Designing a minibinder for a DUF4296 protein

A binder for this site on the DUF4296 domain-containing protein from Chryseobacterium faced a mixed surface, with acidic and polar side chains lying among leucines, isoleucines and glycine-rich loops. Covering a nonpolar group is usually favorable, but covering a polar one costs it its hydrogen bonds to water unless the binder supplies a replacement.

The target sequence was: MRNKYFYGFLITFSCIGCNAQISDKVKKLAQPLDNISYAESPNIGAGGEASKIYNQFKKVAKIASNDELYYYAMSGSNALRVYAGQELFKRNDKRFIEVYSFYSDNPLIMKYTLGCVGENKNISEFLKDEVYSAQDYISLRDQLLKNKDKQDEISKLQLSQIKDHGYGKLTEENVNSIKKQLEKIDNEKSK

The starting design, a 64-residue minibinder that met the target with two helices, was: MRSRIFFFFKLRRKLLELFLEFLKEIAEEFGGGDSSSFKDFISAAIEYLLYLFDVIFRLLRRKR

Co-folded model of the target and the binder:
């Protein structure tokens, strides 16, 4: 006996389940960002004040799964796309490479303010900027920890700043591998 | 350009060290270097400099 309707029924349910992958809690926390077309560094301005939209995304990231982050990275507002893409990188999730490649092929220019300086670039460029910054900070973190933490106040504050950037799940090896994959994608596109 | 970034991080560390030593010398001269209020002030000053250096460093990266 063959039951093609049974197999088709299961496939249909799987497709529907994939489409409904964002929990109500995450949607509620992300809702203030749904109409935000720009991004900000964690601190902005001459006084280094906290970014409200970055902090709102931090709340989202605190409870969001990697699947939910991938959804937002591919289909959210500009703010959600870039922040969720960055968070996938910070979690060392392999789909970060897919997100980078997607925006390399399908550019989406947005404003991203770093400190007091706003810049308009493709989302993929902002994602790459985060990888390179992380590489340098992770190298500094490893140096600080290797030297017995050097036990001074500057080292403690530097380590705290690096922790606040969110690179705790990343190693120099992970980031170097990611960097090489991004550069390979870039070289293929320049041909 | 990578070597300029390494130099920048080494220079940043040295400047932070010199700034901290300067503040400690001032505190010793005025007799307040170990007070809780002064340690908080020094920490806030260092944190602000780290913010400025983070912005500068990331801006140097974006010009690539």
């Amino acid at each position: 006996m063959r039951n093609k309707y049974f197999y088709g029924f299961l496939i249909t349910f799987s497709c529907i389940g994939c489409n409904a992958q964002i929990s109500d809690k995450v949607k509620k926390l992300a809702q203030p960002l749904d109409n935000i077309s720009y991004a900000e560094s964690p601190n902005i301005g001459a006084g280094g004040e906290a970014s409200k939209i970055y902090n709102q995304f931090k709340k989202v990231a605190k409870i969001a799964s990697n699947d939910e982050l991938y959804y937002y990275a591919m289909s959210g507002s500009n703010a959600l796309r870039v922040y969720a893409g960055q968070e996938l990188f910070k979690r060392n999730d392999k789909r970060f490479i897919e997100v980078y490649s997607f925006y390399s092929d399908n550019p989406l220019i947005m404003k991203y303010t770093l400190g007091c300086v706003g810049e308009n670039k493709n989302i993929s460029e902002f994602l790459k900027d985060e990888v390179y910054s992380a590489q340098d900070y992770i190298s500094l973190r490893d140096q600080l920890l290797k030297n017995k933490d050097k036990q001074d106040e500057i080292s403690k504050l530097q380590l705290s700043q690096i922790k606040d950037h969110g690179y705790g799940k990343l190693t120099e090896e992970n980031v170097n591998s990611i960097k090489k994959q991004l550069e390979k994608i870039d070289n293929e596109k320049s041909k | 350009m990578r070597s300029r970034i390494f130099f920048f991080f080494k220079l940043r560390r040295k400047l932070l060290e010199l700034f901290l030593e300067f503040l400690k010398e001032i505190a010793e001269e005025f007799g307040g270097g170990d007070s809780s209020s002064f340690k908080d002030f020094i920490s806030a000053a260092i944190e602000y400099l780290l913010y400025l250096f983070d912005v500068i460093f990331r801006l140097l990266r974006r010009k690539r």

All structures and binding outcomes described here came from computation, and none was measured in the lab. Each candidate was made from the best design so far, called the current lead, and compared with it.

The first candidate carried R61M in helix 2, where the binder's Arg61 had rested against target Tyr132 and formed a salt bridge with Asp136. The change was instructive because it hardly moved predicted binding, and it was not kept. Methionine only grazed target Ser133 and Asp136, but the binder's Arg64 took up a salt bridge with Asp136, which may have covered the loss.

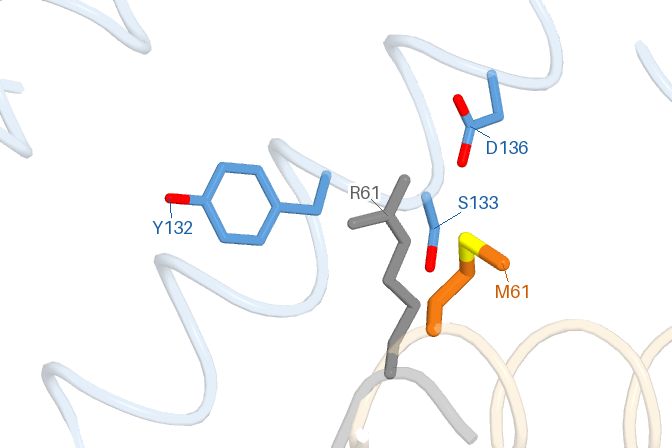
R61M is shown with the old side chain in gray, the new one in orange, and target Tyr132, Ser133 and Asp136 in blue. These views use one predicted model apiece and draw its polar contacts as dashes; only those that persist from model to model count as bonds in the text.

L16F and K39Y came together. Binder Leu16, in helix 1, had leaned on target Ile154, while Lys39, in helix 2, had brushed target Glu153. The modelled complex was about equally stable afterward, so the current lead stayed. Phenylalanine still met Ile154 and tyrosine found no lasting partner, suggesting that position 16 could accept a larger nonpolar group.

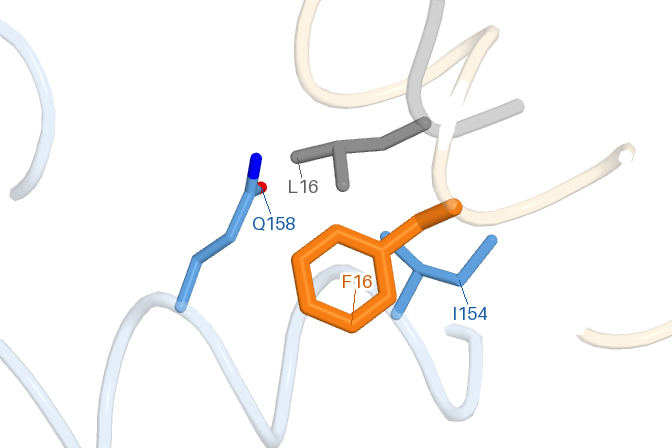
L16F is shown with target Ile154 and Gln158.

L16Q replaced that same leucine beside target Ile154 with a polar amide. Predicted binding went down, and the change was dropped. The binder could not be placed reliably, so there were no new contacts to read. Since phenylalanine had been tolerated, the loss of nonpolar character was the likely cause.

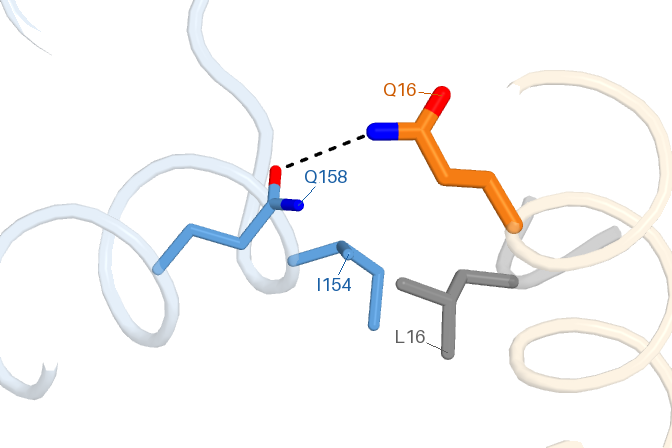
L16Q is shown with target Ile154 and Gln158.

The next candidate paired L20F with D54S. Binder Leu20, in helix 1, had also touched target Ile154, and Asp54, in helix 2, had hydrogen-bonded to target Tyr137. Set against the current lead, it was predicted to be a far weaker binder and was discarded. Its placement was uncertain, and either the added bulk or the shortened polar side chain could have been responsible.

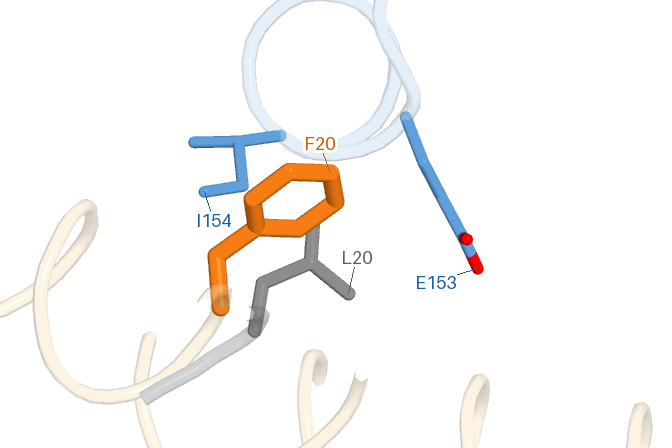
L20F is shown laid onto the earlier design's pose, with target Glu153 and Ile154.

L16G and D54E also altered the binder's contacts with target Ile154 and Tyr137, respectively. Placed in the current lead, they shifted computed binding sharply for the worse and were left behind. No dependable arrangement emerged. Glycine removes a side chain and tends to loosen a helix, while glutamate holds its charge farther out than aspartate, and either effect might have mattered.

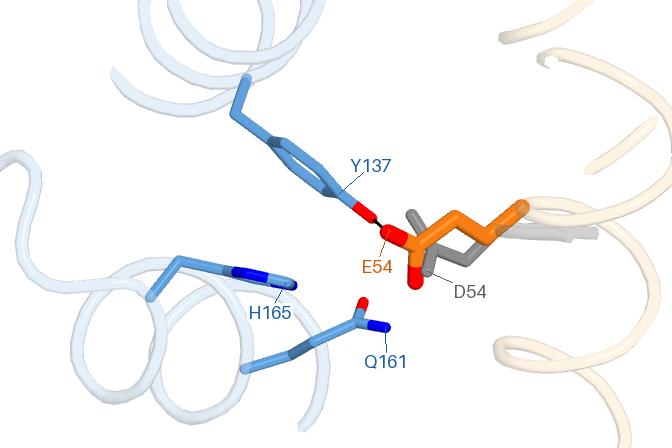
D54E is shown with target Tyr137, Gln161 and His165.

R12A and R62S removed an arginine from each helix. Binder Arg12 had skimmed target Tyr137, Leu140, Gln158 and Gln161. Binder Arg62 had formed salt bridges with target Glu119 and Asp129, close to the like charge of Lys121. The candidate showed essentially unchanged predicted binding and was not adopted. Alanine made no steady contact, serine hydrogen-bonded to Glu119, and binder Arg58 gained a hydrogen bond to target His165. These bonds and the relief of repulsion may have offset the lost salt bridges.

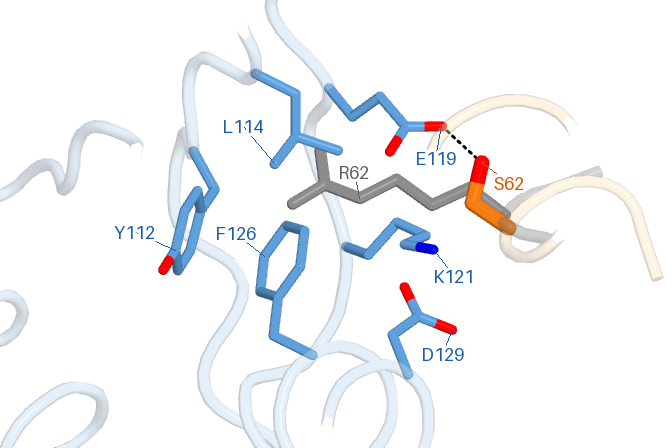
R62S is shown with target Tyr112, Leu114, Glu119, Lys121, Phe126 and Asp129.

R58H and L59Y changed neighbors in helix 2. Binder Arg58 had lain against target Leu114, formed a salt bridge with Glu130 and hydrogen-bonded to Ser133 and Tyr167, while binder Leu59 had covered target Leu114 and Val117. The pair was instructive because it impaired predicted binding, and it was not kept. No trustworthy pose resulted, but histidine, shorter and mostly neutral, probably could not have maintained arginine's network. The tyrosine may also have contributed.

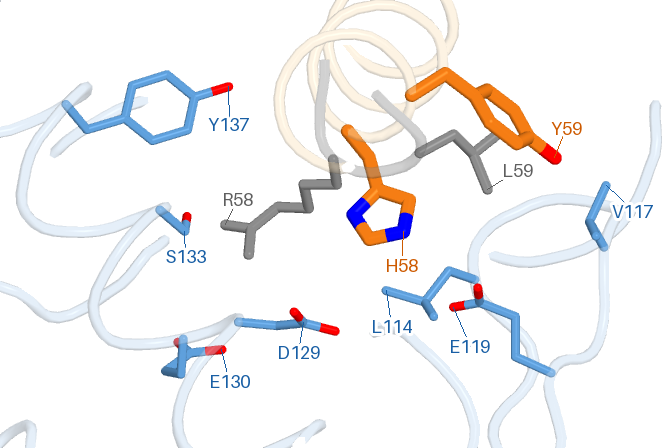
R58H and L59Y are shown with target Leu114, Val117, Glu119, Asp129, Glu130, Ser133 and Tyr137.

L50M was tried alone. Binder Leu50, in helix 2, had sat against target Leu157 and Gln158, with a backbone hydrogen bond to Gln161. Following the change, the modelled complex was far more stable, and this candidate became the current lead. Methionine kept the Leu157 contact and the hydrogen bond but packed against Gln161 in place of Gln158, and binder Arg61 settled against target Asp136. The unbranched, flexible side chain probably followed this partly polar surface better than leucine had.

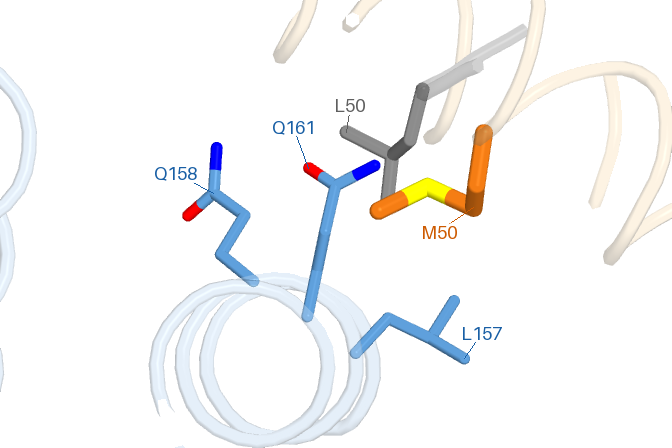
L50M is shown with target Leu157, Gln158 and Gln161.

V55L and F57Q followed, both in helix 2. Binder Val55 had touched target Leu114 and Gly115, and binder Phe57 had lain across target Ser133, Asp136 and Tyr137. The direction of predicted binding was downward, so the current lead stood. Leucine kept valine's partners, and glutamine traded packing against Asp136 for a hydrogen bond to it, while binder Tyr51 lost its contact with target Ile44. Losing the ring or adding bulk at position 55 may have unsettled the helix's fit.

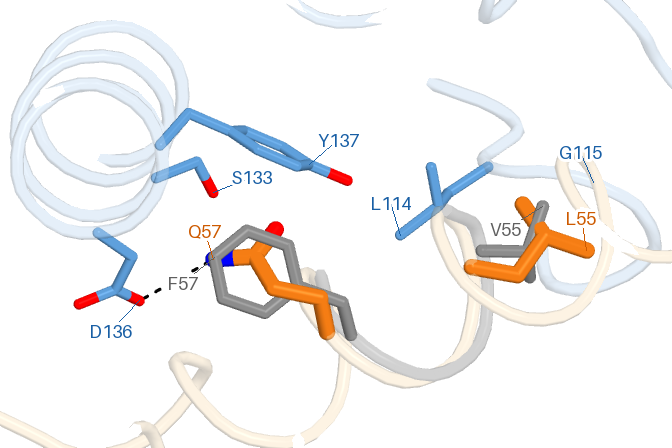
F57Q and V55L are shown with target Leu114, Gly115, Ser133, Asp136 and Tyr137.

F57H and L60I changed the same phenylalanine, lying on target Ser133, Asp136 and Tyr137, along with a helix 2 leucine that had no lasting target contact. Against the current lead, this candidate was a stronger predicted binder and took its place. Histidine preserved the packing and added hydrogen bonds to Asp136 and Tyr137, while isoleucine remained without a partner. Elsewhere, binder Leu20 gained contact with target Glu153, and binder Arg61 lost its packing against Asp136. A ring able to hydrogen-bond plausibly suited this polar patch, although the two changes were not tested separately.

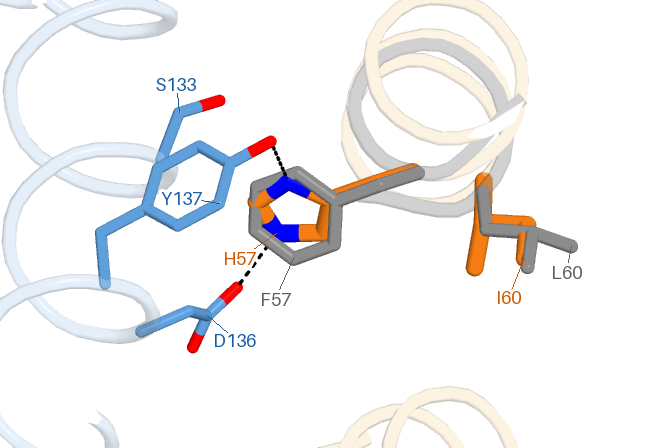
F57H and L60I are shown with target Ser133, Asp136 and Tyr137.

I5R was combined with R58V. Binder Ile5, in helix 1, had touched target Asp136, while binder Arg58 had engaged target Leu114, Glu130, Ser133 and Tyr167. In the current lead, these changes caused a large unfavorable shift in predicted binding and were rejected. The pose was too uncertain to interpret, but valine can form neither a salt bridge nor side-chain hydrogen bonds, which offered one explanation.

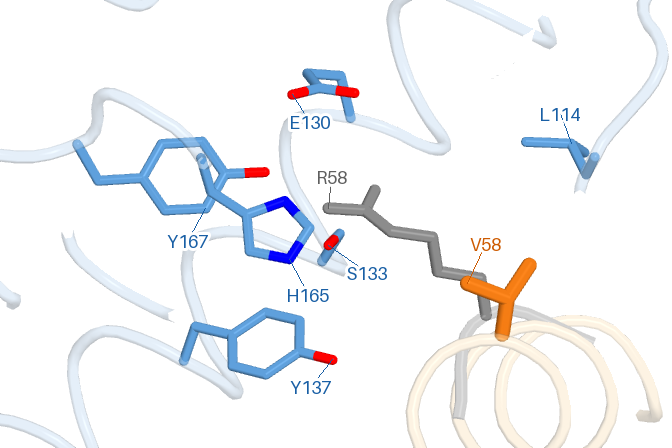
R58V is shown with target Leu114, Glu130, Ser133, Tyr137, His165 and Tyr167.

L20A shortened the binder leucine that by then rested on target Glu153 and Ile154. The candidate showed poorer computed binding and was set aside. Alanine made no steady contact, and binder Arg62 lost its packing against target Asp129, although binder Met50 gained contact with target Gln158. Position 20 apparently needed enough length to reach the surface.

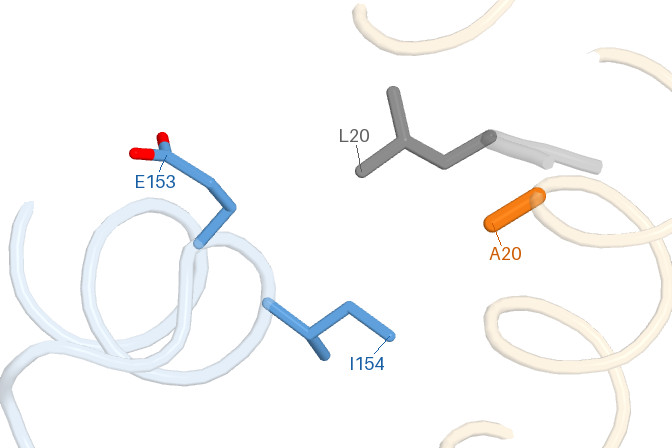
L20A is shown with target Glu153 and Ile154.

I42R and I46L lay a turn apart in helix 2. Binder Ile42 had made no steady target contact, whereas binder Ile46 had met target Leu157. The pair was instructive because it improved predicted binding, and both changes entered the current lead. Arginine formed a salt bridge with target Glu153, and leucine stayed on Leu157. Target Gln158 gained packing from binder Met50 but lost a hydrogen bond from binder Arg13. The new charge pair was a plausible source of the gain, though a better fit at position 46 could have shared in it.

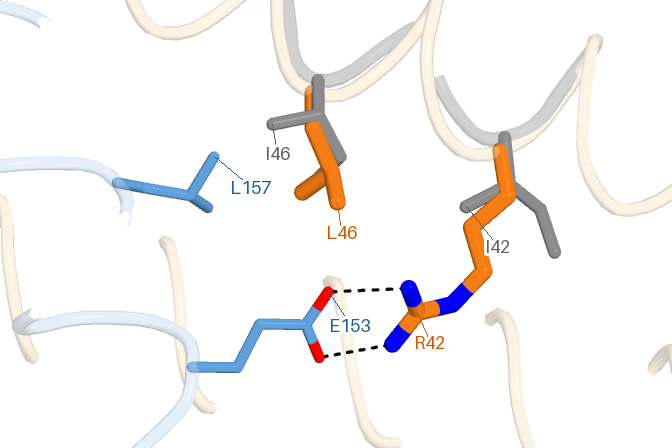
I46L and I42R are shown with target Glu153 and Leu157.

I5L and L20F altered helix 1, where the isoleucine had touched target Asp136 and the leucine had covered target Glu153 and Ile154. The modelled complex was less stable afterward, and neither change was kept. The new leucine only grazed Asp136, while phenylalanine retained both partners. Looser packing at position 5 or an awkward fit of the ring might have explained the decline.

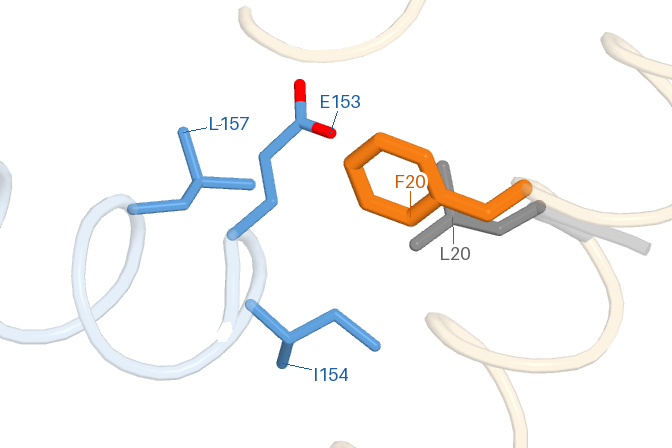
L20F is shown with target Glu153, Ile154 and Leu157.

L16A and L20F replaced both binder leucines that had pressed on target Ile154, the second of which had also met Glu153. Predicted binding moved steeply downward, leaving the current lead in place. Alanine still touched Ile154, but phenylalanine now met only Glu153. Together the changes probably left the nonpolar Ile154 poorly covered.

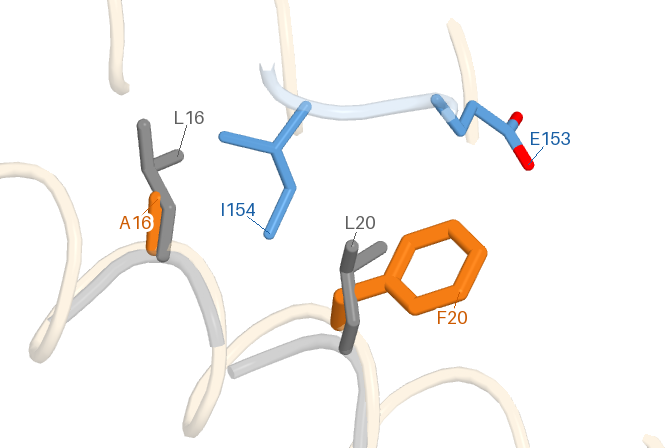
L20F and L16A are shown with target Glu153 and Ile154.

F9Q was paired with D54T. Binder Phe9, in helix 1, had spanned target Asp136, Tyr137 and Leu140, and binder Asp54 had hydrogen-bonded to target Tyr137 and His165. Compared with the current lead, the candidate was expected to bind more weakly and was dropped. Glutamine barely reached Asp136, and threonine bonded to target Gln161 instead. The binder's Arg12 lost a hydrogen bond to Gln161, and its Val55 and His57 lost packing against target Leu114 and Ser133, respectively. Such scattered losses suggested that the binder had shifted.

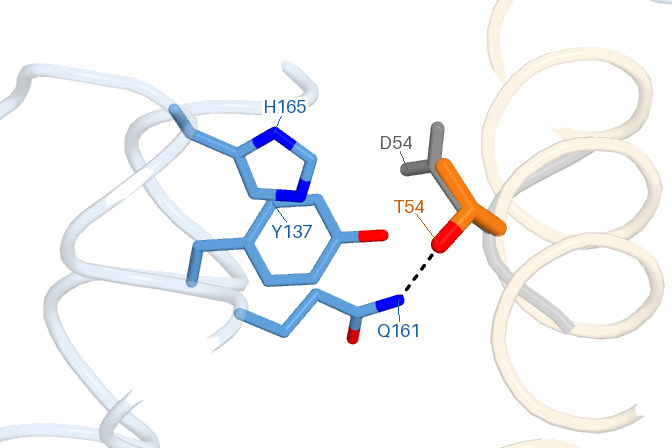
D54T is shown with target Tyr137, Gln161 and His165.

R13K and Y48V affected both helices. Binder Arg13 had formed a salt bridge with target Asp152, touched Ile154 and hydrogen-bonded to Ser155. Binder Tyr48 had lain on the target loop at Ala46 and Gly47, bonding to the Ala46 backbone. Placed in the current lead, the changes left predicted binding about where it was and were not adopted. Lysine merely brushed Ile154, and valine scarcely reached Gly47. The contacts did not explain why these losses cost so little.

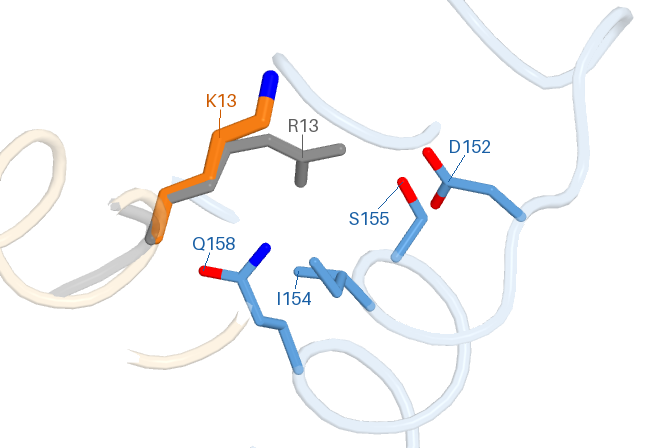
R13K is shown with target Asp152, Ile154, Ser155 and Gln158.

The best design overall carried I42R, I46L, L50M, F57H and L60I. It was predicted to bind far better than the starting design, with a confidently modelled interface.

Its sequence was: MRSRIFFFFKLRRKLLELFLEFLKEIAEEFGGGDSSSFKDFRSAALEYLMYLFDVIHRLIRRKR

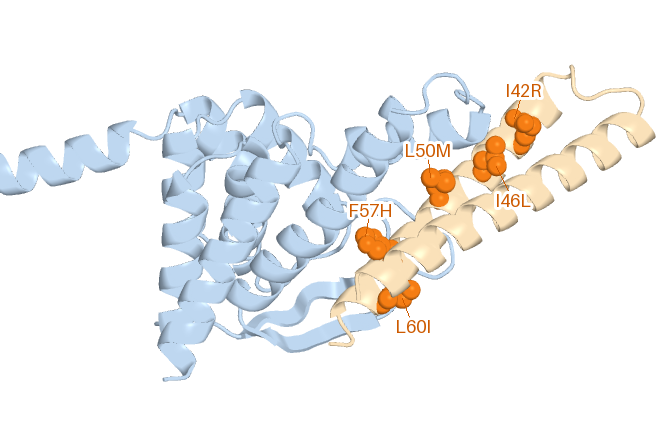
The final complex is shown with the target in pale blue, the binder in pale orange, and the side chains that differ from the start as orange spheres.

The predictions favored nonpolar cover for target Ile154 and Leu157. Methionine at binder position 50 gave the only gain traceable to a single change. Binder position 16 accepted leucine or phenylalanine but fared worse with glutamine. At position 20, leucine did better than alanine, and every candidate with phenylalanine there declined, though each carried a second change.

Against the target's polar groups, the predictions favored side chains that could reach and pair with them: binder His57 at target Asp136 and Tyr137, and binder Arg42 at target Glu153, each introduced with a companion change. They also favored keeping the binder's Asp54 and Arg58 for their polar bonds and its Phe9 for its broad ring, although that evidence likewise came from paired changes. Binder Tyr51 held the target's loops but was never varied, while positions 12, 13, 48, 61 and 62 tolerated the replacements tried. The choices to avoid, by these predictions, were small or polar residues in place of the leucines beside target Ile154, and substitutions that gave up the rings at binder positions 9 and 57 or disturbed the bonds at 54 and 58.